# Reshaping a minibinder for an ATP-grasp protein

We start with a helical minibinder of 65 residues, lying with its first and third helices against an ATP-grasp domain-containing protein from Symmachiella macrocystis. Every structure and binding outcome here comes from computation, not measurement.

Target: MPTTWVIGLDDEIPNDLTFPLFVRTPKSSWKRGGQQSKVADLKELKDEAQLLRRSFGWDKPIIARQWLDIAVAGHWMYGDVPQEIRTWIIDGEPVAWSFHYLDAVAEPNGFPPTTRDLRQLKAMAASIAGPFRSRLIAADFVRDVRGEWCFIEAGPGAVAGTAHEKVFKYVARRLIGEMPAAPKSIVGGAF

Starting design: SLKESEFYDAFLDKFVEALKEYKKSGDKKVYRKSLNDIADEFVKENPELKENIESFANMFLALAK

Computed backbone of the complex, before any changes:
């Protein structure tokens, strides 16, 4: 999970920073994956923070996030699209997965995931689900450039979105106790 | 928290029950009305979650195409 720090103007810089970091203000584009202010240490962080505050306002907080070199699935108008997979978990059991950005890239690089990828994702999703109390959980993972899966975030599936209609139909039928046939898709499937 | 979990489960359970009823009855009009009424109820109580609630309801609506 990439750790994010929000550092206000008067805040002390946290002692637990893990470099390298991606650094920005709220006004720098959240959707511009190609423009990144990578800082390797505390000195670079301070220099970049000063530059960003001069550029976008002294009253803005600095957002620092752990640097993650992610594998790219494709490109759209807002930049590079990560190889990111949403998993769906019912009562602690991972049941389905889908490419997270289907609306942005219809034919993503790195898909379908291999059998090994799916085994790893299933195990990671089950591990993430253990602390959650919600019946339906959506948990997201991104592949880094070395091929390792990294947890991004999880939350209650009842307020999560999806673009993959066939995968969600499978999830919904599993929610009512059915065992339907697995979806046939290179960008989504059953575990 | 426990209270947040109970909220999301109650919301989910209403959609699940609506889907179960649709599978018994086959009545698409009743199903669509039920989903819309459930979504409106939860949006009214939680306006900050409007987009998420409506997105989830739309996913359930798509099951009755």
């Amino acid at each position: 999970m990439p750790t994010t720090w929000v550092i206000g103007l008067d805040d002390e810089i946290p002692n637990d920073l893990t470099f390298p970091l991606f650094v920005r203000t709220p006004k720098s584009s959240w959707k511009r994956g190609g423009q990144q202010s990578k800082v390797a240490d505390l000195k670079e962080l301070k220099d970049e923070a000063q530059l960003l505050r001069r550029s976008f306002g002294w009253d803005k907080p600095i957002i620092a996030r752990q640097w993650l070199d992610i594998a790219v699935a494709g490109h759209w108008m807002y930049g590079d699209v990560p190889q990111e997979i949403r998993t769906w978990i019912i009562d602690g059991e991972p049941v389905a997965w889908s490419f997270h950005y289907l609306d942005a890239v219809a034919e993503p690089n790195g898909f379908p995931p291999t059998t090994r990828d799916l085994r790893q994702l299933k195990a990671m999703a089950a591990s993430i689900a253990g602390p959650f109390r919600s019946r339906l959980i959506a948990a997201d993972f991104v592949r880094d450039v070395r091929g390792e899966w990294c947890f991004i975030e999880a939350g209650p599936g009842a307020v999560a979105g999806t673009a993959h209609e066939k995968v969600f139909k499978y999830v919904a039928r599993r929610l009512i106790g059915e065992m339907p046939a697995a979806p046939k898709s290179i960008v989504g499937g059953a575990f | 928290s426990l209270k947040e979990s109970e909220f999301y489960d109650a919301f989910l359970d209403k959609f699940v029950e609506a889907l179960k009823e649709y599978k018994k009855s086959g009545d698409k009009k009743v199903y669509r009305k039920s989903l819309n009424d459930i979504a409106d109820e939860f949006v009214k109580e939680n306006p900050e979650l409007k987009e998420n609630i409506e997105s989830f309801a739309n996913m359930f609506l798509a099951l009755a195409k």

The binder's first helix runs from the target's Arg133–Leu136 stretch to Leu175 and Ile176. Its third helix covers the target's Ala158–Val159 loop and Phe168. Each trial mutates the binder and is compared with the baseline, the best design so far.

## Trial 1: leucine 12 to glutamate, valine 16 to tryptophan

In the first helix, Leu12 touches target Arg135, Leu136 and Leu175, and Val16 also meets Leu175. Which binds more strongly, variant or baseline?

Result: The baseline is predicted to, by far. The variant finds no reliable placement, perhaps because it forces charge and bulk into a nonpolar patch.

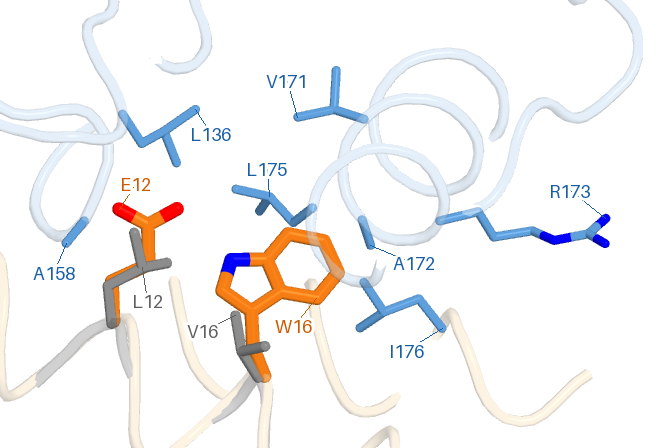
Leucine 12 to glutamate and valine 16 to tryptophan, overlaid on the earlier pose near target Leu136 and Leu175, with old side chains gray, new ones orange and target residues blue. The close-ups each come from a single predicted structure, whose polar contacts are dashed; the description keeps to bonds found in a majority of the models.

## Trial 2: lysine 23 to glutamate, phenylalanine 60 to tyrosine

Lys23, late in the first helix, touches target Ile176 near the like-charged Arg173. Phe60, in the third, meets target Phe168 and Ala172. Would you expect a stronger or weaker binder?

Result: Weaker, as modelled. Glu23 forms a salt bridge with Arg173 but approaches the target's negative Glu178, while Tyr60 loses Ala172. Either cost might outweigh the bridge.

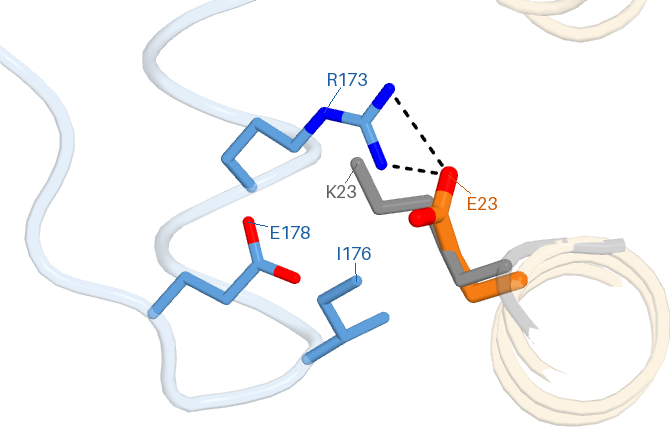
Lysine 23 to glutamate, with target Arg173, Ile176 and Glu178.

## Trial 3: phenylalanine 11 to histidine, alanine 62 to glycine

Phe11, in the first helix, rests on target Ala158. Ala62, in the third, grazes target Glu165 and Lys169. Do these mutations strengthen binding?

Result: No, predicted binding roughly matches the baseline. Neither new residue keeps a steady contact, suggesting the old contacts are dispensable.

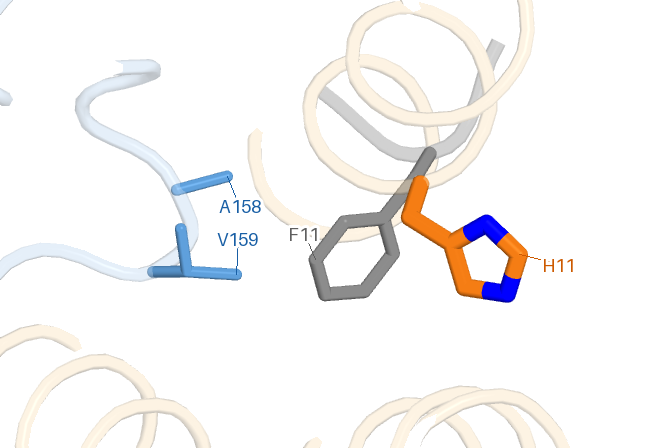
Phenylalanine 11 to histidine, with target Ala158 and Val159.

## Trial 4: leucine 12 to tyrosine, methionine 59 to glutamate

Leu12 sits against target Arg135, Leu136 and Leu175, and third-helix Met59 against target Phe168. What is your verdict: help, hindrance or neither?

Result: A large predicted hindrance, with no dependable bound structure. Tyrosine may crowd leucine's space, and glutamate is probably a poor partner for an aromatic ring.

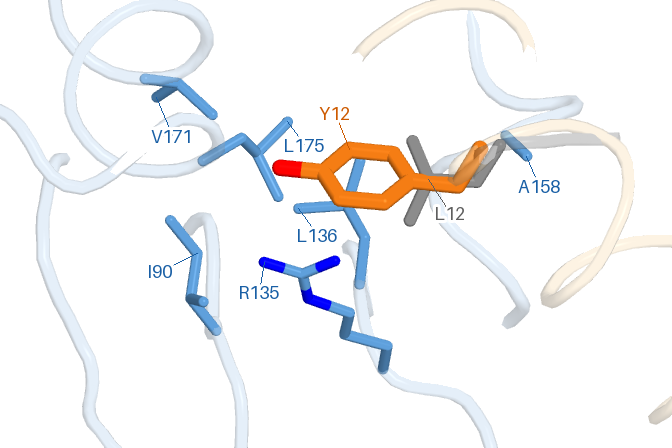
Leucine 12 to tyrosine, overlaid on the earlier pose near target Arg135, Leu136 and Leu175.

## Trial 5: leucine 2 to phenylalanine, lysine 65 to asparagine

At the binder's two ends, Leu2 brushes target Arg133 and Lys65 brushes target Glu165. How does the variant rank against the baseline?

Result: They look equivalent in the prediction. Phe2 settles against Arg133 and Asn65 has no steady partner, so these fringe contacts seem to matter little.

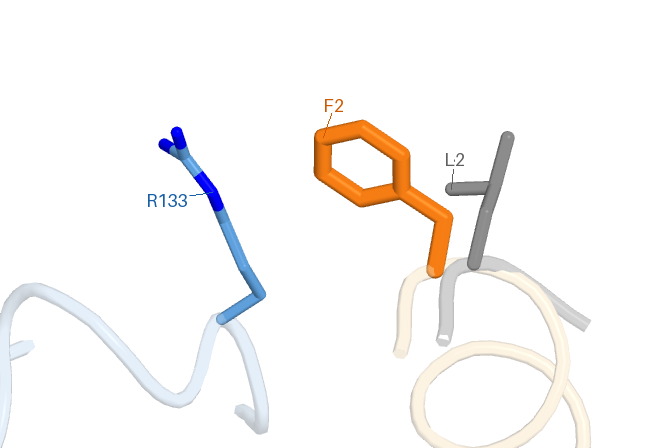
Leucine 2 to phenylalanine, with target Arg133.

## Trial 6: valine 16 to leucine, lysine 23 to leucine

Val16 touches target Leu175, and Lys23 lies on target Ile176 close to Arg173. Would you call the variant stronger or weaker?

Result: Stronger, by prediction, and it becomes the baseline. Leu16 reaches both Leu175 and Ile176, while Leu23 rests against Arg173. Fuller nonpolar packing and relief of charge repulsion could both contribute.

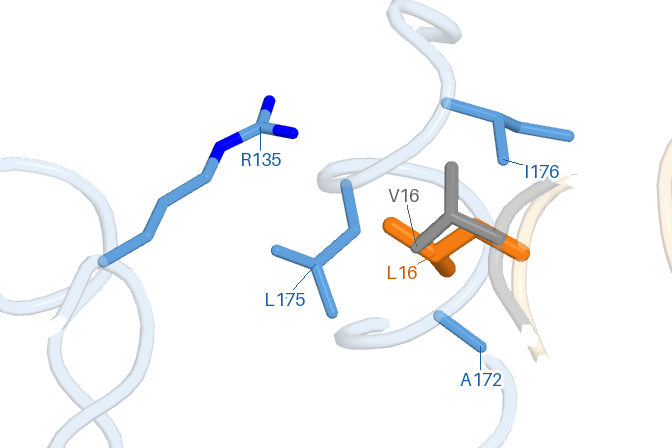
Valine 16 to leucine, with target Ala172, Leu175 and Ile176.

## Trial 7: phenylalanine 11 to tyrosine, phenylalanine 60 to tyrosine

Phe11 contacts target Ala158, and Phe60 contacts target Phe168. Does a hydroxyl on each ring bring stronger binding?

Result: No, computed binding weakens sharply. Tyr11 loses Ala158, while Tyr60 stays on Phe168. Both variants carrying Tyr60 fare worse, hinting that its hydroxyl suits this nonpolar spot poorly, though neither isolates it.

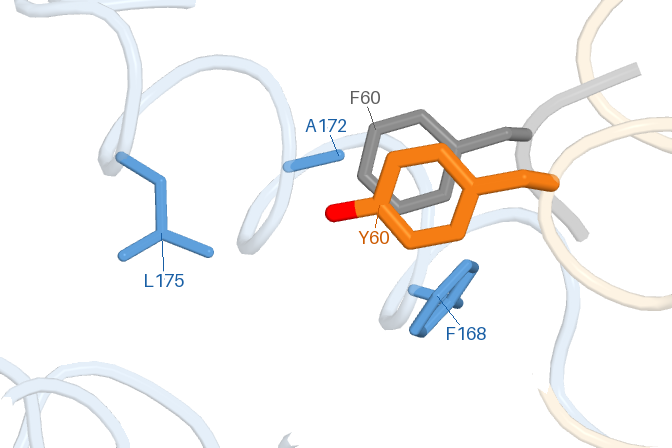
Phenylalanine 60 to tyrosine, with target Phe168, Ala172 and Leu175.

## Trial 8: leucine 2 to glutamine, aspartate 13 to leucine

In the baseline's first helix, Leu2 only skims target Arg133, and Asp13 only skims target Arg135. Do these mutations help, hinder or neither?

Result: Neither, really, in the model. Gln2 still skims Arg133 and Leu13 holds no steady contact. Both positions seem peripheral.

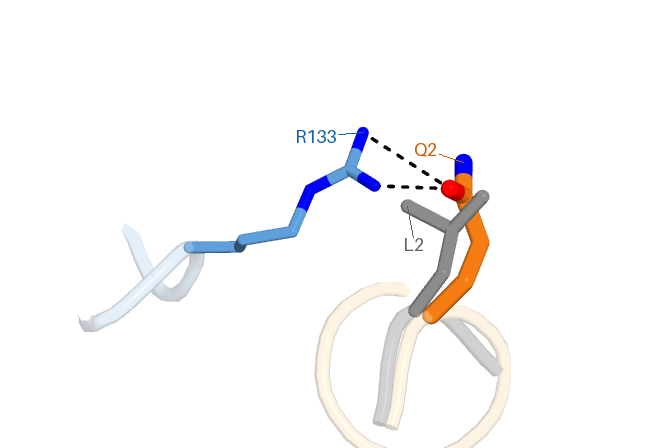
Leucine 2 to glutamine, with target Arg133.

## Trial 9: lysine 20 to leucine, leucine 23 to phenylalanine

Along the first helix, Lys20 lies against target Ile176 and Leu23 against target Arg173. Which holds the target more tightly, variant or baseline?

Result: The baseline is predicted to. Leu20 keeps Ile176 and Phe23 touches both Arg173 and Ile176, but binder Leu19 loses Ile176. The ring may displace a neighbour instead of adding useful packing.

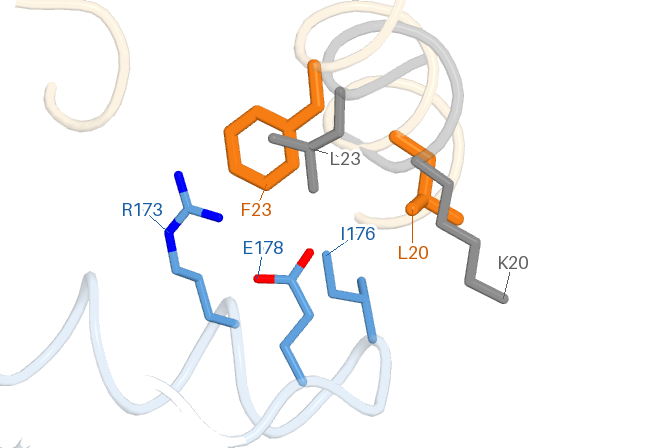
Lysine 20 to leucine and leucine 23 to phenylalanine, with target Arg173, Ile176 and Glu178.

## Trial 10: phenylalanine 11 to glutamine, valine 43 to isoleucine

Phe11 leans on target Ala158, while Val43, in the second helix, has no steady target contact. Is this variant stronger or weaker?

Result: Much stronger, as predicted, and it becomes the baseline. Gln11 only grazes Ala158, and Ile43 still has no steady target partner. Elsewhere, binder Tyr8 gains target Ala158, Met59 gains Trp88, and Leu63 gains Phe168. The helices may seat better, but we cannot credit either mutation alone.

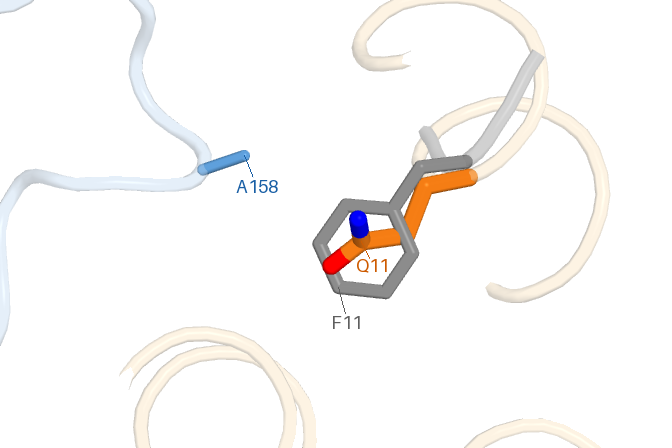
Phenylalanine 11 to glutamine, with target Ala158.

## Trial 11: leucine 12 to glutamate, leucine 16 to proline

Leu12 covers target Leu136 and Leu175, and Leu16 covers target Leu175 and Ile176. Does this pair of mutations tighten binding?

Result: No, predicted binding falls steeply, and no reliable pose emerges. Glutamate would bury a charge, and proline probably disrupts the helix.

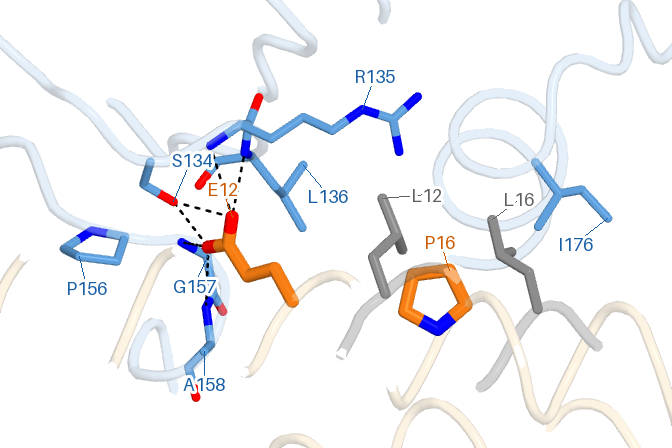
Leucine 12 to glutamate and leucine 16 to proline, overlaid on the earlier pose near target Leu136 and Ile176.

## Trial 12: aspartate 9 to histidine, asparagine 52 to tryptophan

First-helix Asp9 hydrogen bonds to the backbone of target Arg135. Third-helix Asn52 lightly touches target Ala158 and Val159. Help, hindrance or neither?

Result: A large hindrance, as computed. His9 keeps the hydrogen bond, and Trp52 adds one to the backbone of target Gly157. However, binder Ser5 loses target Arg133, and Tyr8 loses Ala158 and Val159. The added bulk may unseat the first helix.

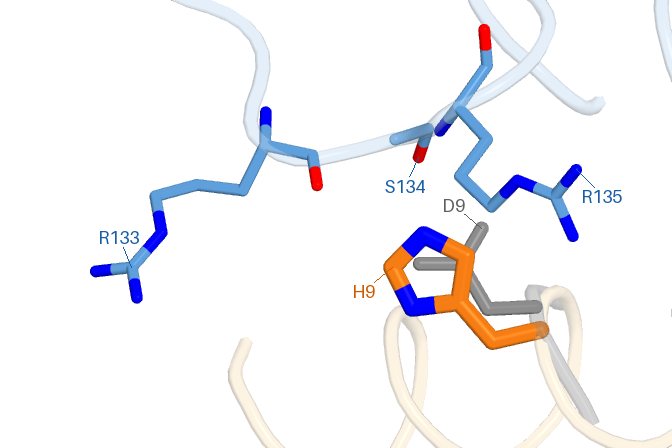
Aspartate 9 to histidine, with the old binder overlaid on the new pose near target Arg133, Ser134 and Arg135.

## Trial 13: serine 5 to histidine, methionine 59 to glutamine

Ser5 touches target Arg133 from the first helix. Met59 nestles among target Trp88, Thr162, Ala163 and Phe168. Which ranks higher for binding, variant or baseline?

Result: The prediction favors the baseline. His5 hydrogen bonds to target Ser134, and Gln59 to the backbones of target Gly161 and Ala163, but Gln59 loses Trp88. New hydrogen bonds may not repay the lost nonpolar packing.

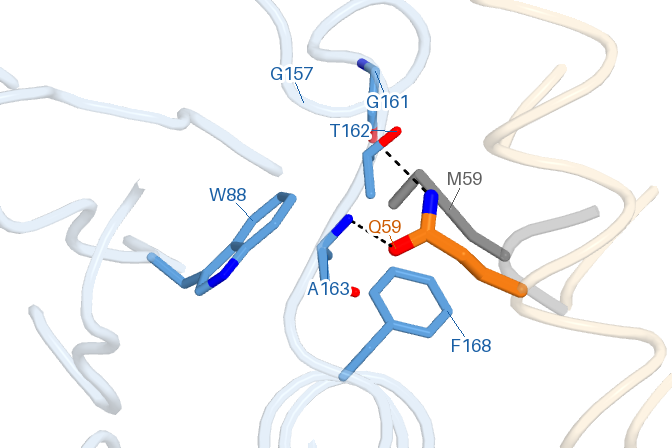
Methionine 59 to glutamine, with target Trp88, Gly161, Ala163 and Phe168.

## Trial 14: aspartate 9 to asparagine, phenylalanine 56 to methionine

Asp9 bonds to the backbone of target Arg135, and third-helix Phe56 presses on target Leu136, Gly157 and Ala158. Stronger or weaker?

Result: Far weaker, in the model. Asn9 keeps the bond, while Met56 trades Leu136 and Gly157 for target Val159 and Phe168. A flexible chain may fill this space less well than a ring.

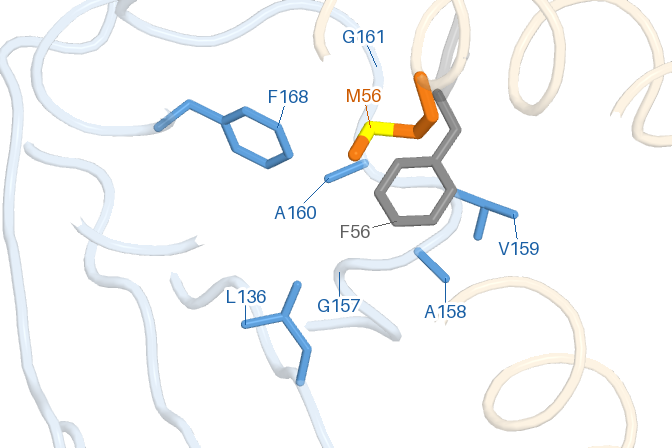
Phenylalanine 56 to methionine, with target Leu136, Gly157, Ala158, Val159 and Phe168.

## Trial 15: leucine 23 to isoleucine, alanine 62 to aspartate

Leu23 rests on target Arg173, and Ala62 now rests on target Glu165. Do these mutations improve binding?

Result: No, binding is predicted to weaken. Both partners are kept, so the contacts alone do not explain it, though Asp62 may repel Glu165.

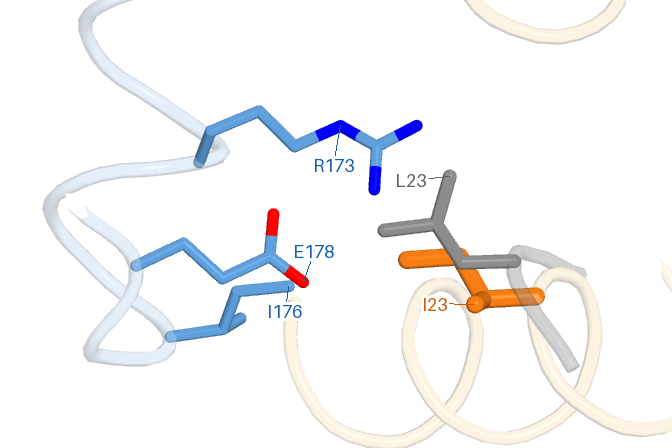
Leucine 23 to isoleucine, with target Arg173, Ile176 and Glu178.

## Trial 16: aspartate 9 to asparagine, lysine 65 to aspartate

Asp9 holds the backbone of target Arg135, and terminal Lys65 just reaches target Glu165. What is your verdict on this pair?

Result: A predicted hindrance. Asn9 bonds to the backbones of Arg135 and target Arg133, while Asp65 has no steady contact. Binder Tyr8, Met59 and Leu63 lose the contacts gained in trial 10. Both mutations make the local charge less complementary, which may matter.

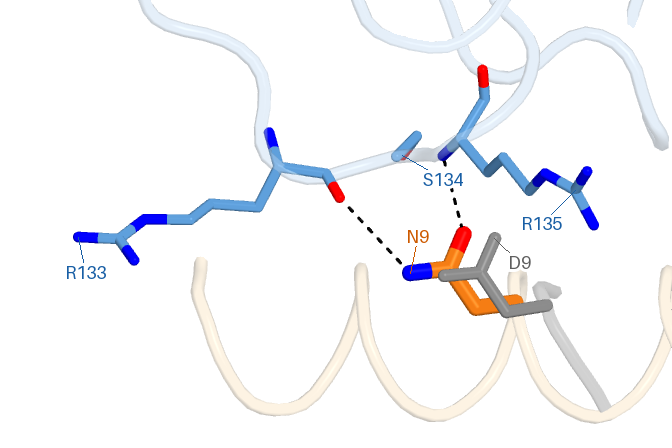
Aspartate 9 to asparagine, with target Arg133, Ser134 and Arg135.

## What this target wants

The best design comes from trial 10 and is predicted to bind far better than the start. It carries valine 16 to leucine, lysine 23 to leucine, phenylalanine 11 to glutamine and valine 43 to isoleucine.

Final design: SLKESEFYDAQLDKFLEALKEYLKSGDKKVYRKSLNDIADEFIKENPELKENIESFANMFLALAK

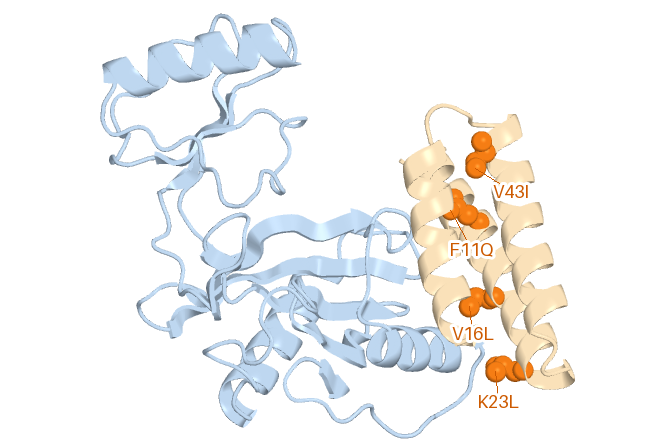
The final complex, with the target pale blue, the binder pale orange and the changed side chains as orange spheres.

The predictions favor a nonpolar core, although paired mutations leave individual contributions uncertain. Binder Leu12 and Leu16 cover target Leu136, Leu175 and Ile176, with Leu23 against Arg173. Binder Tyr8 and Phe56 put rings against the target loop around Ala158, while Met59, Phe60 and Leu63 surround target Phe168. At the edge, the models prefer aspartate at binder position 9, beside target Arg135, and Gln11 paired with Ile43. Binder positions 2 and 13 appear tolerant.

The predictions argue against charge or bulk at binder position 12, proline or tryptophan at 16, tryptophan at 52, polar replacements at 59 and 60, and acids near target Glu165. Extra hydrogen bonds or salt bridges bring no predicted gain here when the nonpolar packing suffers.